Target, acyl-coenzyme A thioesterase PaaI: MEDLIRFFKKDRFAVHSGIELLEAAPGYAKARMEIKENHLNALGAVQGGAIFTLADLAFAAASNAYGIAAVGINSNISFVKAATKGTLTAEAKETSINPKIATYTVNITDDEGDLIAIFMGMVYRKKFTLNFSEA

Starting design, an 88-residue minibinder: QTAAEYLMEYFGVSTEQDASLRAFDYLKQAQHSPSFNRWFDEFMRERYGGGSNGVFSQEEAEKKVDKESPQEFKFSLAEYVIRKELQQ

Folding the sequences together gives this model.
Amino acid sequence: MEDLIRFFKKDRFAVHSGIELLEAAPGYAKARMEIKENHLNALGAVQGGAIFTLADLAFAAASNAYGIAAVGINSNISFVKAATKGTLTAEAKETSINPKIATYTVNITDDEGDLIAIFMGMVYRKKFTLNFSEA
Amino acid sequence: QTAAEYLMEYFGVSTEQDASLRAFDYLKQAQHSPSFNRWFDEFMRERYGGGSNGVFSQEEAEKKVDKESPQEFKFSLAEYVIRKELQQ
Repeated sequence: MEDLIRFFKKDRFAVHSGIELLEAAPGYAKARMEIKENHLNALGAVQGGAIFTLADLAFAAASNAYGIAAVGINSNISFVKAATKGTLTAEAKETSINPKIATYTVNITDDEGDLIAIFMGMVYRKKFTLNFSEA
Repeated sequence: QTAAEYLMEYFGVSTEQDASLRAFDYLKQAQHSPSFNRWFDEFMRERYGGGSNGVFSQEEAEKKVDKESPQEFKFSLAEYVIRKELQQ
């Protein structure tokens, strides 16, 4: 888990966006993003792109936690409710897996537990293993 | 015919966005077929083969996948698997 968290700190866009990876294990991840002014669109709601970035990081962490390189080949997001303040939490869960591909659902919720968005993603799983530690 | 056009026809949808959603669901289910892993390996060899000296290299194939559009990869894979299932 520590090696995965360190690895994902290399995602400079996610780090700049204030996204923190809280938990990561094979098939599961949790991340959060405190809403800041630079996340807001002109109407004062969190931009869909920021929500997507949060979900995508959780998806990547859950899929790569096996130590096998997994690359996203499809992502879809549905925006359910606008968010304006507080903290968004993304919880990624594996919905199917085989040696070649796997699928995930990421639920994004606000501080009250209301669903903000639903993300679905698919990865291609390479035969190559990831080295999260310093080699 | 592109893989996107094939899938739109196969699924009976009129947009690539709808085909993409259908391909996602299809592959999610198809991965449980006993033959899926073999078909996947055949797909990789057929589409990305031709490595150095004409010998298939998994590493070279995966590098080609990294340079390809993820949607083209998914659509082409889905088409391949659909065609293989129809031949059974």

The site is a set of target strands and their adjoining loops. Binder helix 2 lies against the strands, with F24 on the patch around target M120, G121 and M122. Helix 3 meets the target loop carrying N98 and K100, helix 4 reaches target Y124, K126 and K127, and helix 5 covers target I73 and N74.

All structures and outcomes here come from prediction, not from measurement. Each design is compared with the working design, the best so far, which is initially the starting sequence.

## Design 1: F40E/V65Y

With F40E/V65Y, predicted binding is far weaker. Binder F40 and V65 both rest against target Y124, so adding charge at one and bulk at the other may spoil the fit around that ring. The variant has no reliable pose to confirm this.

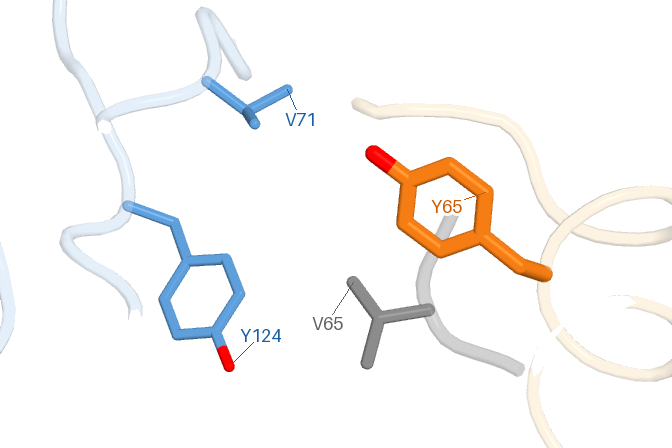
V65Y overlaid on the earlier pose, with the old side chain gray, the new one orange, and target V71 and Y124 blue. Each close-up shows one of several predicted models, with close polar atoms joined by dashes; the text goes by what most predictions agree on, which may be fewer bonds.

## Design 2: D66E/F73K

D66E/F73K scores far below the working design. Originally, binder D66 forms a salt bridge with target K126, and binder F73 lies against target I73 and Y124. Lysine is plausibly costly in that nonpolar setting, although the new contacts are uncertain.

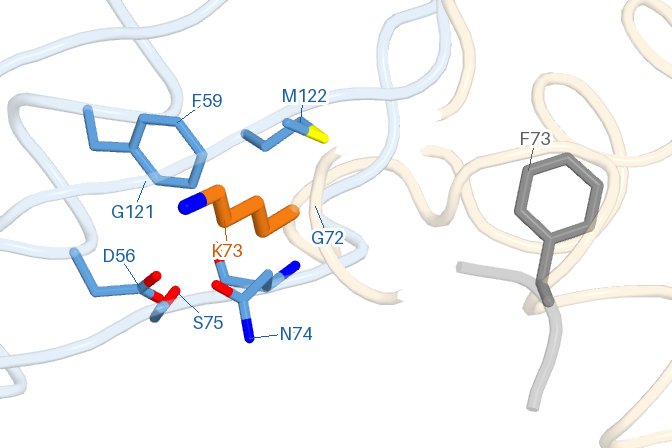
F73K overlaid on the earlier pose, near target F59, G72, N74 and M122.

## Design 3: Q31K/P70F

Predicted affinity falls sharply with Q31K/P70F. Binder Q31 hydrogen-bonds to target S96 and N98, while binder P70 touches target I73. The variant cannot be placed reliably, so lost hydrogen bonds and crowding at helix 5 are both only possibilities.

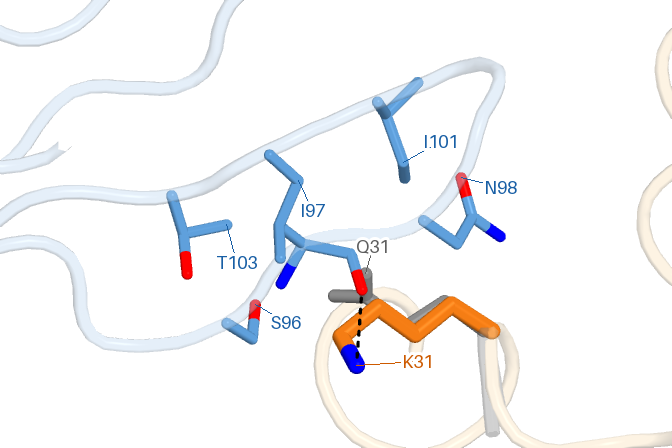
Q31K beside target S96, I97, N98 and I101.

## Design 4: F24N/Q31I

F24N/Q31I is expected to reduce affinity. Asparagine is too small and polar to mimic binder F24 on target M120, G121 and M122, and isoleucine cannot make the side-chain hydrogen bonds of binder Q31. Either could matter, and no dependable pose distinguishes them.

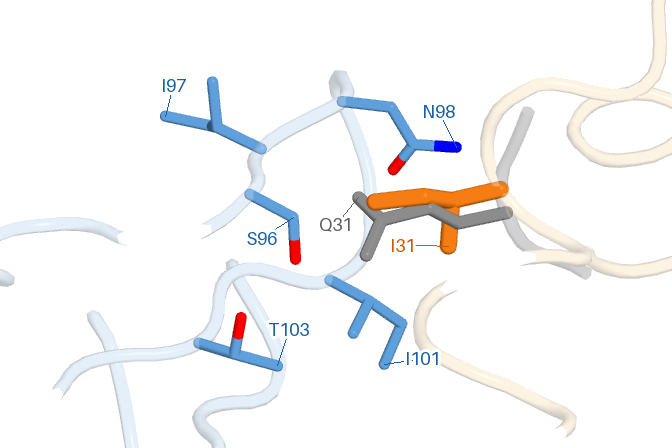
Q31I beside target S96, I97, N98 and I101.

## Design 5: F36M/F40R

Computed binding goes down steeply with F36M/F40R. Both original binder rings lean on target K100, with F36 also reaching target N98 and I101. Arginine might repel that lysine, but the variant's position is unresolved.

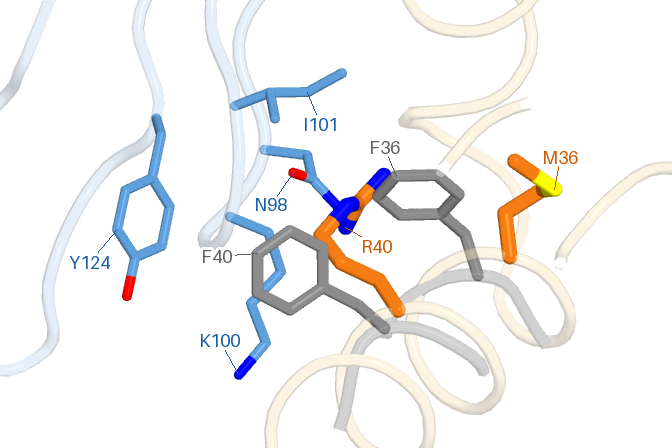
F36M/F40R overlaid on the earlier pose, with target N98, K100, I101 and Y124.

## Design 6: Q31E/F36D

Predicted binding is much weaker for Q31E/F36D. Binder Q31 and F36 both contact target N98 and I101. Neighbouring carboxylates would probably be hard to bury against the isoleucine, though no trustworthy pose emerges.

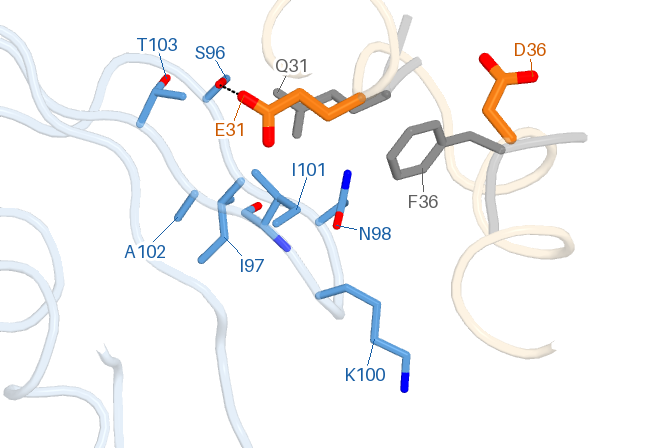
Q31E/F36D near target S96, N98, K100 and I101.

## Design 7: F36A/F40L

F36A/F40L is expected to reduce affinity greatly. The replacements stay nonpolar but shrink the binder side chains covering target K100, I101 and Y124. The new contacts are unknown, yet the result suggests that helix 3 needs size or shape as well as hydrophobicity.

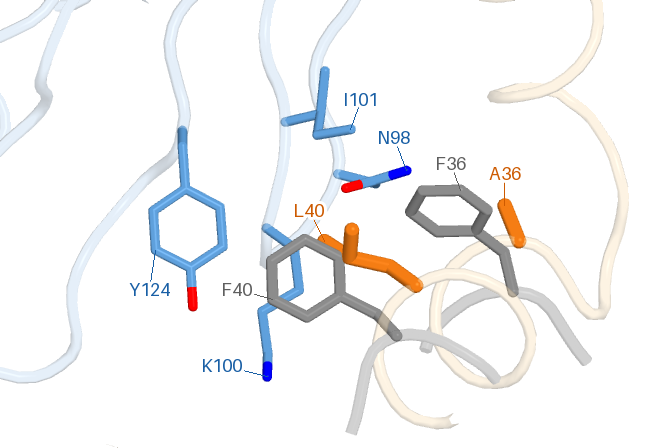
F36A/F40L facing target N98, K100, I101 and Y124.

## Design 8: F24W/F40Y

F24W/F40Y scores below the working design. Both binder positions remain aromatic, so a larger ring over target G121 or an added hydroxyl near target K100 and Y124 may fit poorly. The modelled complex is too uncertain to say which.

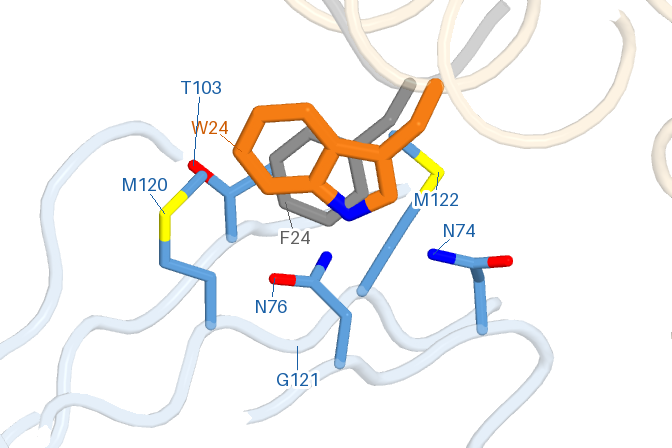
F24W with target N74, T103, M120, G121 and M122.

## Design 9: L27F/K28Y

With L27F/K28Y, predicted affinity falls. Binder L27 touches target M122, and binder K28 lies along target S96 and T103. Rings here might hold helix 2 away from the strands, although the variant has no settled placement.

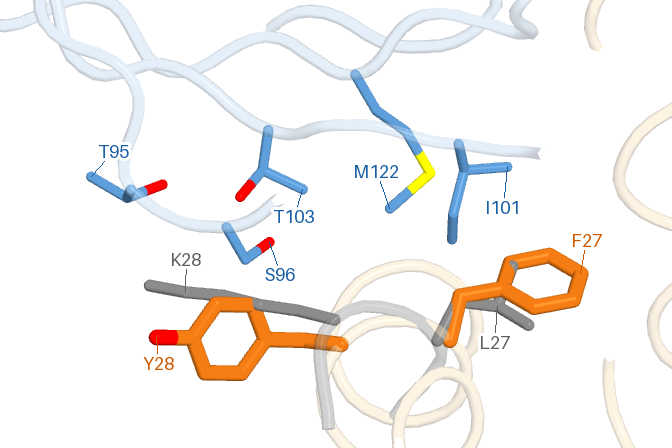
L27F/K28Y near target S96, I101, T103 and M122.

## Design 10: E62D/D66N

Computed binding goes far down with E62D/D66N. Binder E62 hydrogen-bonds to target Y124 and the backbone of target K127, while binder D66 pairs with target K126. Shortening one acid and neutralizing the other may loosen this network, but the new geometry is unreliable.

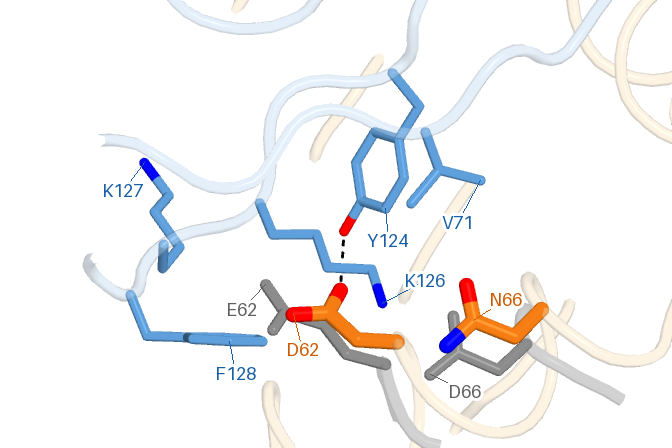
E62D/D66N beside target Y124, K126, K127 and F128.

## Design 11: Q31M/M44F

Predicted binding is stronger with Q31M/M44F, which succeeds the starting sequence as the working design. Binder M31 gives up glutamine's side-chain hydrogen bonds, keeps its backbone bond to target N98, and nestles against target S96, I97, N98 and I101. Binder F44 packs against target Y124, which methionine only grazed.

Elsewhere, binder H32 and Q58 gain hydrogen bonds to target S96 and Y124 respectively, and binder N37 loses its bond to target N98. Fuller packing probably helps, but neither replacement can be credited alone.

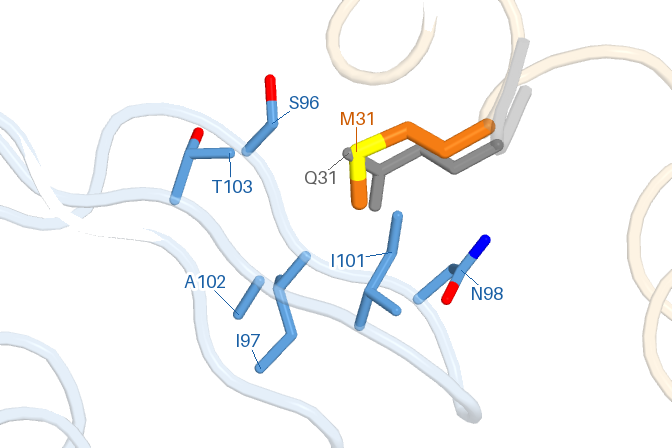
Q31M among target S96, I97, N98 and I101.

## Design 12: T2S/S35E

T2S/S35E leaves predicted affinity about the same and is not kept. Neither binder position has a lasting contact with the target, before or after. Target Y124 loses its hydrogen bond from binder Q58 and its packing with binder E62, apparently at little cost.

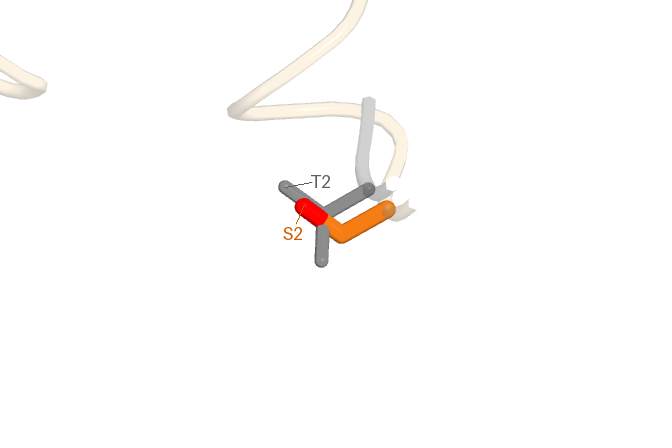
T2S, with no target residue near enough to be drawn.

## Design 13: F24L/Q58E

F24L/Q58E scores below the working design. Binder L24 still touches target N74 and M122 but no longer reaches T103, M120 or G121, and binder S20 loses its hydrogen bond to target N74. Binder E58 trades a hydrogen bond with target Y124 for a salt bridge with target K127, which seemingly fails to offset the losses.

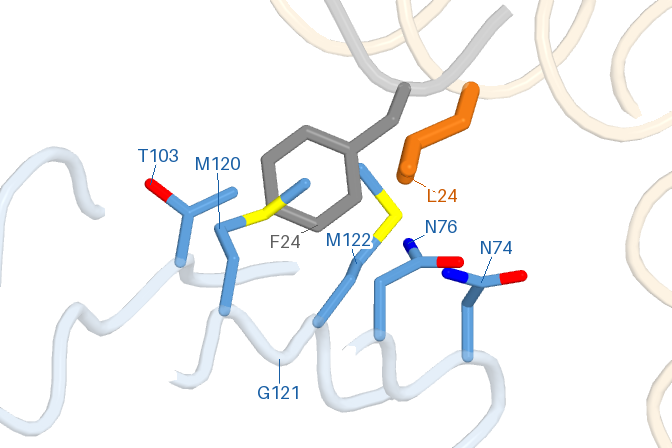
F24L with target N74, T103, M120, G121 and M122.

## Design 14: F40N/Q58S

Computed binding goes down with F40N/Q58S. The binder adopts a different pose, in which its N40 hydrogen-bonds to target S96, N98 and the I101 backbone instead of packing against K100 and Y124. Binder S58 has no stable target contact. The shift suggests that the original side chains, singly or together, help set the binder's orientation.

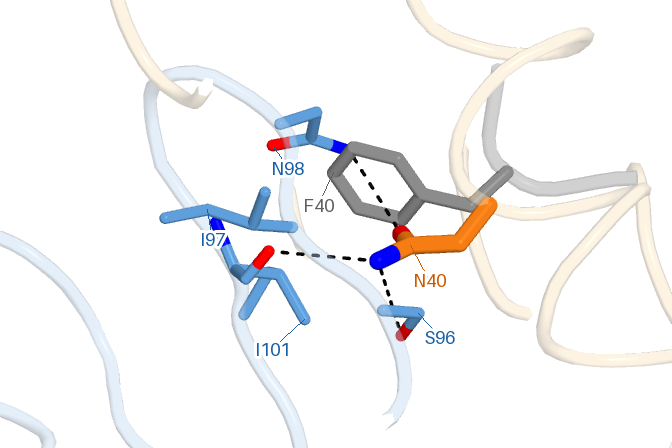
F40N with the old binder overlaid on the new pose, near target S96, I97, N98 and I101.

## Design 15: F24Q/E62D

Predicted affinity falls steeply with F24Q/E62D. Binder Q24 hydrogen-bonds to target N74 but loses all the ring's packing. Binder D62 keeps the hydrogen bond to target Y124 and contact with K126, yet no longer packs against that tyrosine or bonds to the target K127 backbone. Weakening separate parts of the interface together may explain the size of the drop.

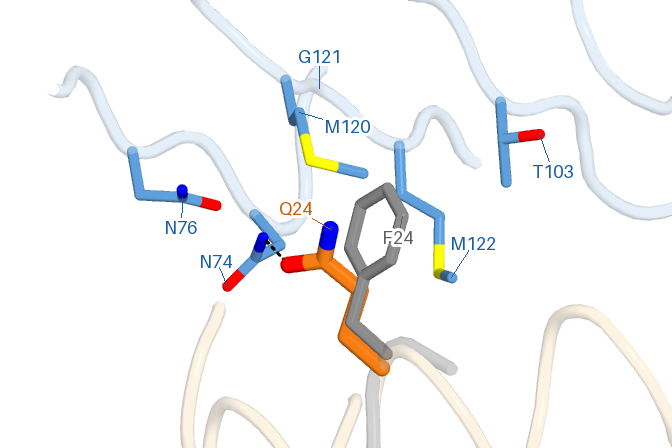
F24Q with target N74, T103, M120, G121 and M122.

## Design 16: F24M/F73I

For F24M/F73I, predicted binding is far weaker. Binder M24 retains most of the ring's contacts, missing only target T103, while the new isoleucine keeps target I73 but loses Y124. Contacts from binder Q58 and E62 to that tyrosine also thin out, and binder F36 leaves target N98. These nonpolar substitutes appear not to fill the space as the rings do.

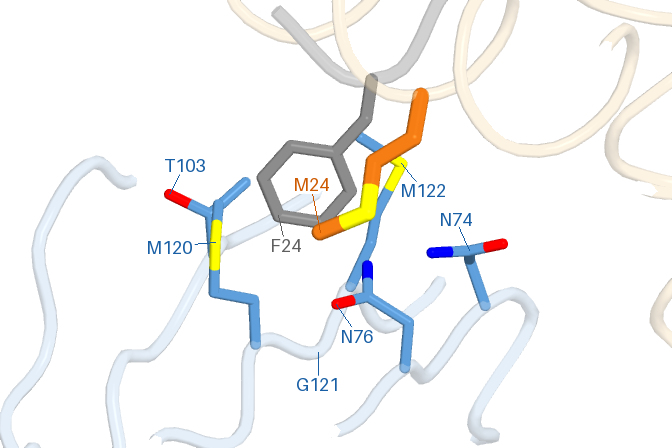
F24M with target N74, T103, M120, G121 and M122.

## Design 17: L27Y/E62W

L27Y/E62W scores far below the working design. Tyrosine adds bulk where binder L27 meets target M122, and tryptophan removes the acid that engages target Y124 and K127. Crowding and lost hydrogen bonds are plausible causes, but there is no credible pose to inspect.

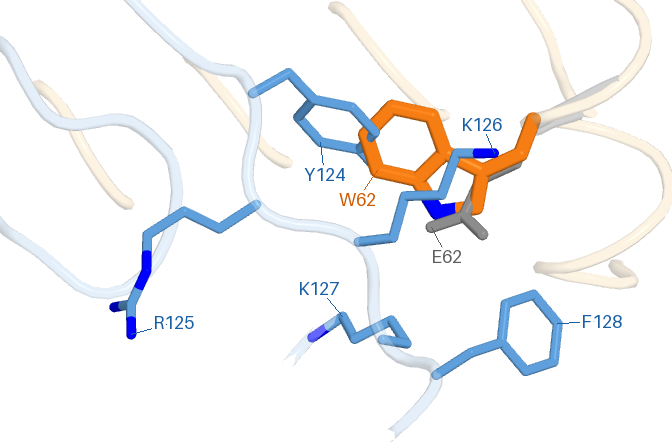
E62W overlaid on the earlier pose, beside target Y124, K126, K127 and F128.

## Design 18: S35E/K74F

Predicted affinity rises greatly with S35E/K74F, and both replacements join the working design. Binder K74 had touched and hydrogen-bonded to target N74, whereas the phenylalanine spreads across target I73, N74 and M122. Binder F24 loses contact with target N74, and binder Q58 loses its hydrogen bond to target Y124.

Binder E35 makes no persistent contact, and S35E was part of the neutral design 12. K74F is therefore the likelier source of the gain, perhaps because it puts a nonpolar group in place of a charge beside hydrophobic target residues.

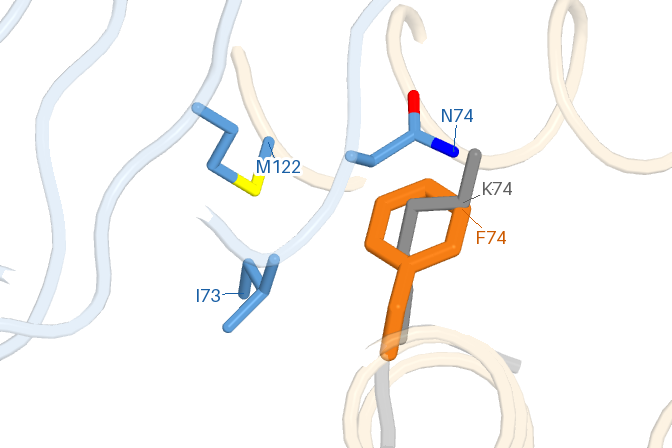
K74F against target I73, N74 and M122.

## Design 19: N37I/F74L

Computed binding is essentially unchanged with N37I/F74L, so the working design stays. Binder I37 adds target N98 to the existing contacts with P99 and K100, while binder L74 touches only target N74. Binder F24 and Q58 recover the contacts lost in design 18, but binder S20 loses its bond to target N74 and binder F36 leaves target K100. Leucine may suffice at binder position 74, or the two replacements may offset each other.

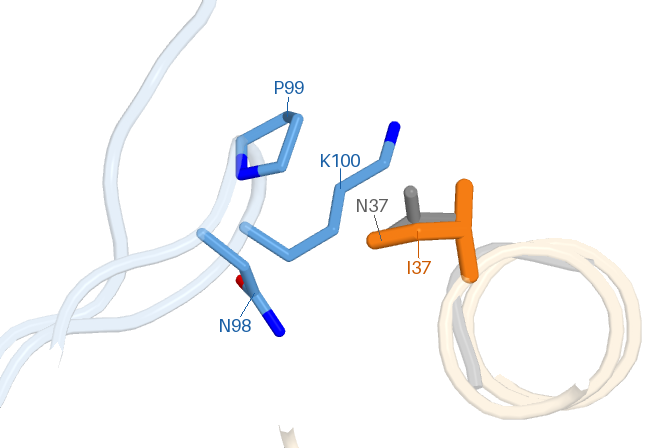
N37I beside target N98, P99 and K100.

## Final design

The best design overall is design 18, which carries Q31M/S35E/M44F/K74F. Its predicted binding is far stronger than that of the start, and its interface is modelled with confidence.

Final sequence: QTAAEYLMEYFGVSTEQDASLRAFDYLKQAMHSPEFNRWFDEFFRERYGGGSNGVFSQEEAEKKVDKESPQEFFFSLAEYVIRKELQQ

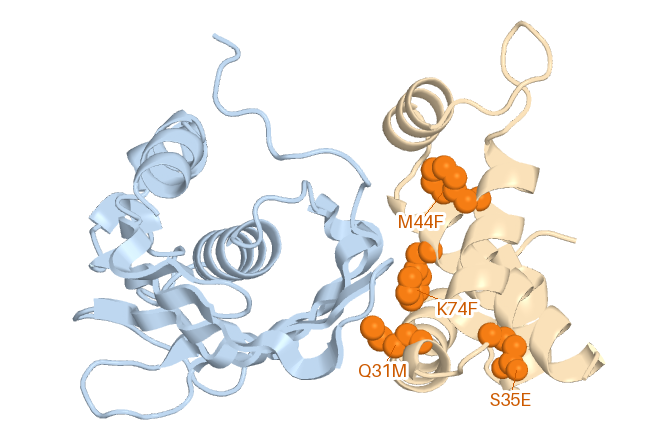
The final complex, with the target pale blue, the binder pale orange and the side chains that differ from the start as orange spheres.

## What the target favors

The predictions favor broad nonpolar coverage of the strands. On the binder, this means phenylalanine at 24 over target M120, G121 and M122, a hydrophobic residue rather than lysine at 74, and F40, F44, V65 and F73 around target Y124. Against the target stretch from S96 to I101, they favor a flexible methionine at binder 31 and phenylalanine at 36. At the edges, the best design keeps binder D41 and D66 paired with target K100 and K126, and the longer acid E62 bonded to target Y124. Binder positions 2 and 35 appear tolerant.

Because replacements come in pairs, these individual preferences are inferences. Taken together, the predictions argue against shrinking binder F24, F36, F40 or F73 or making them polar, placing a charge at 31, or shortening E62. Extra bulk is not favored everywhere: new rings accompany gains at binder 44 and 74, but larger aromatic residues accompany losses at 24, 27, 28, 40, 62, 65 and 70.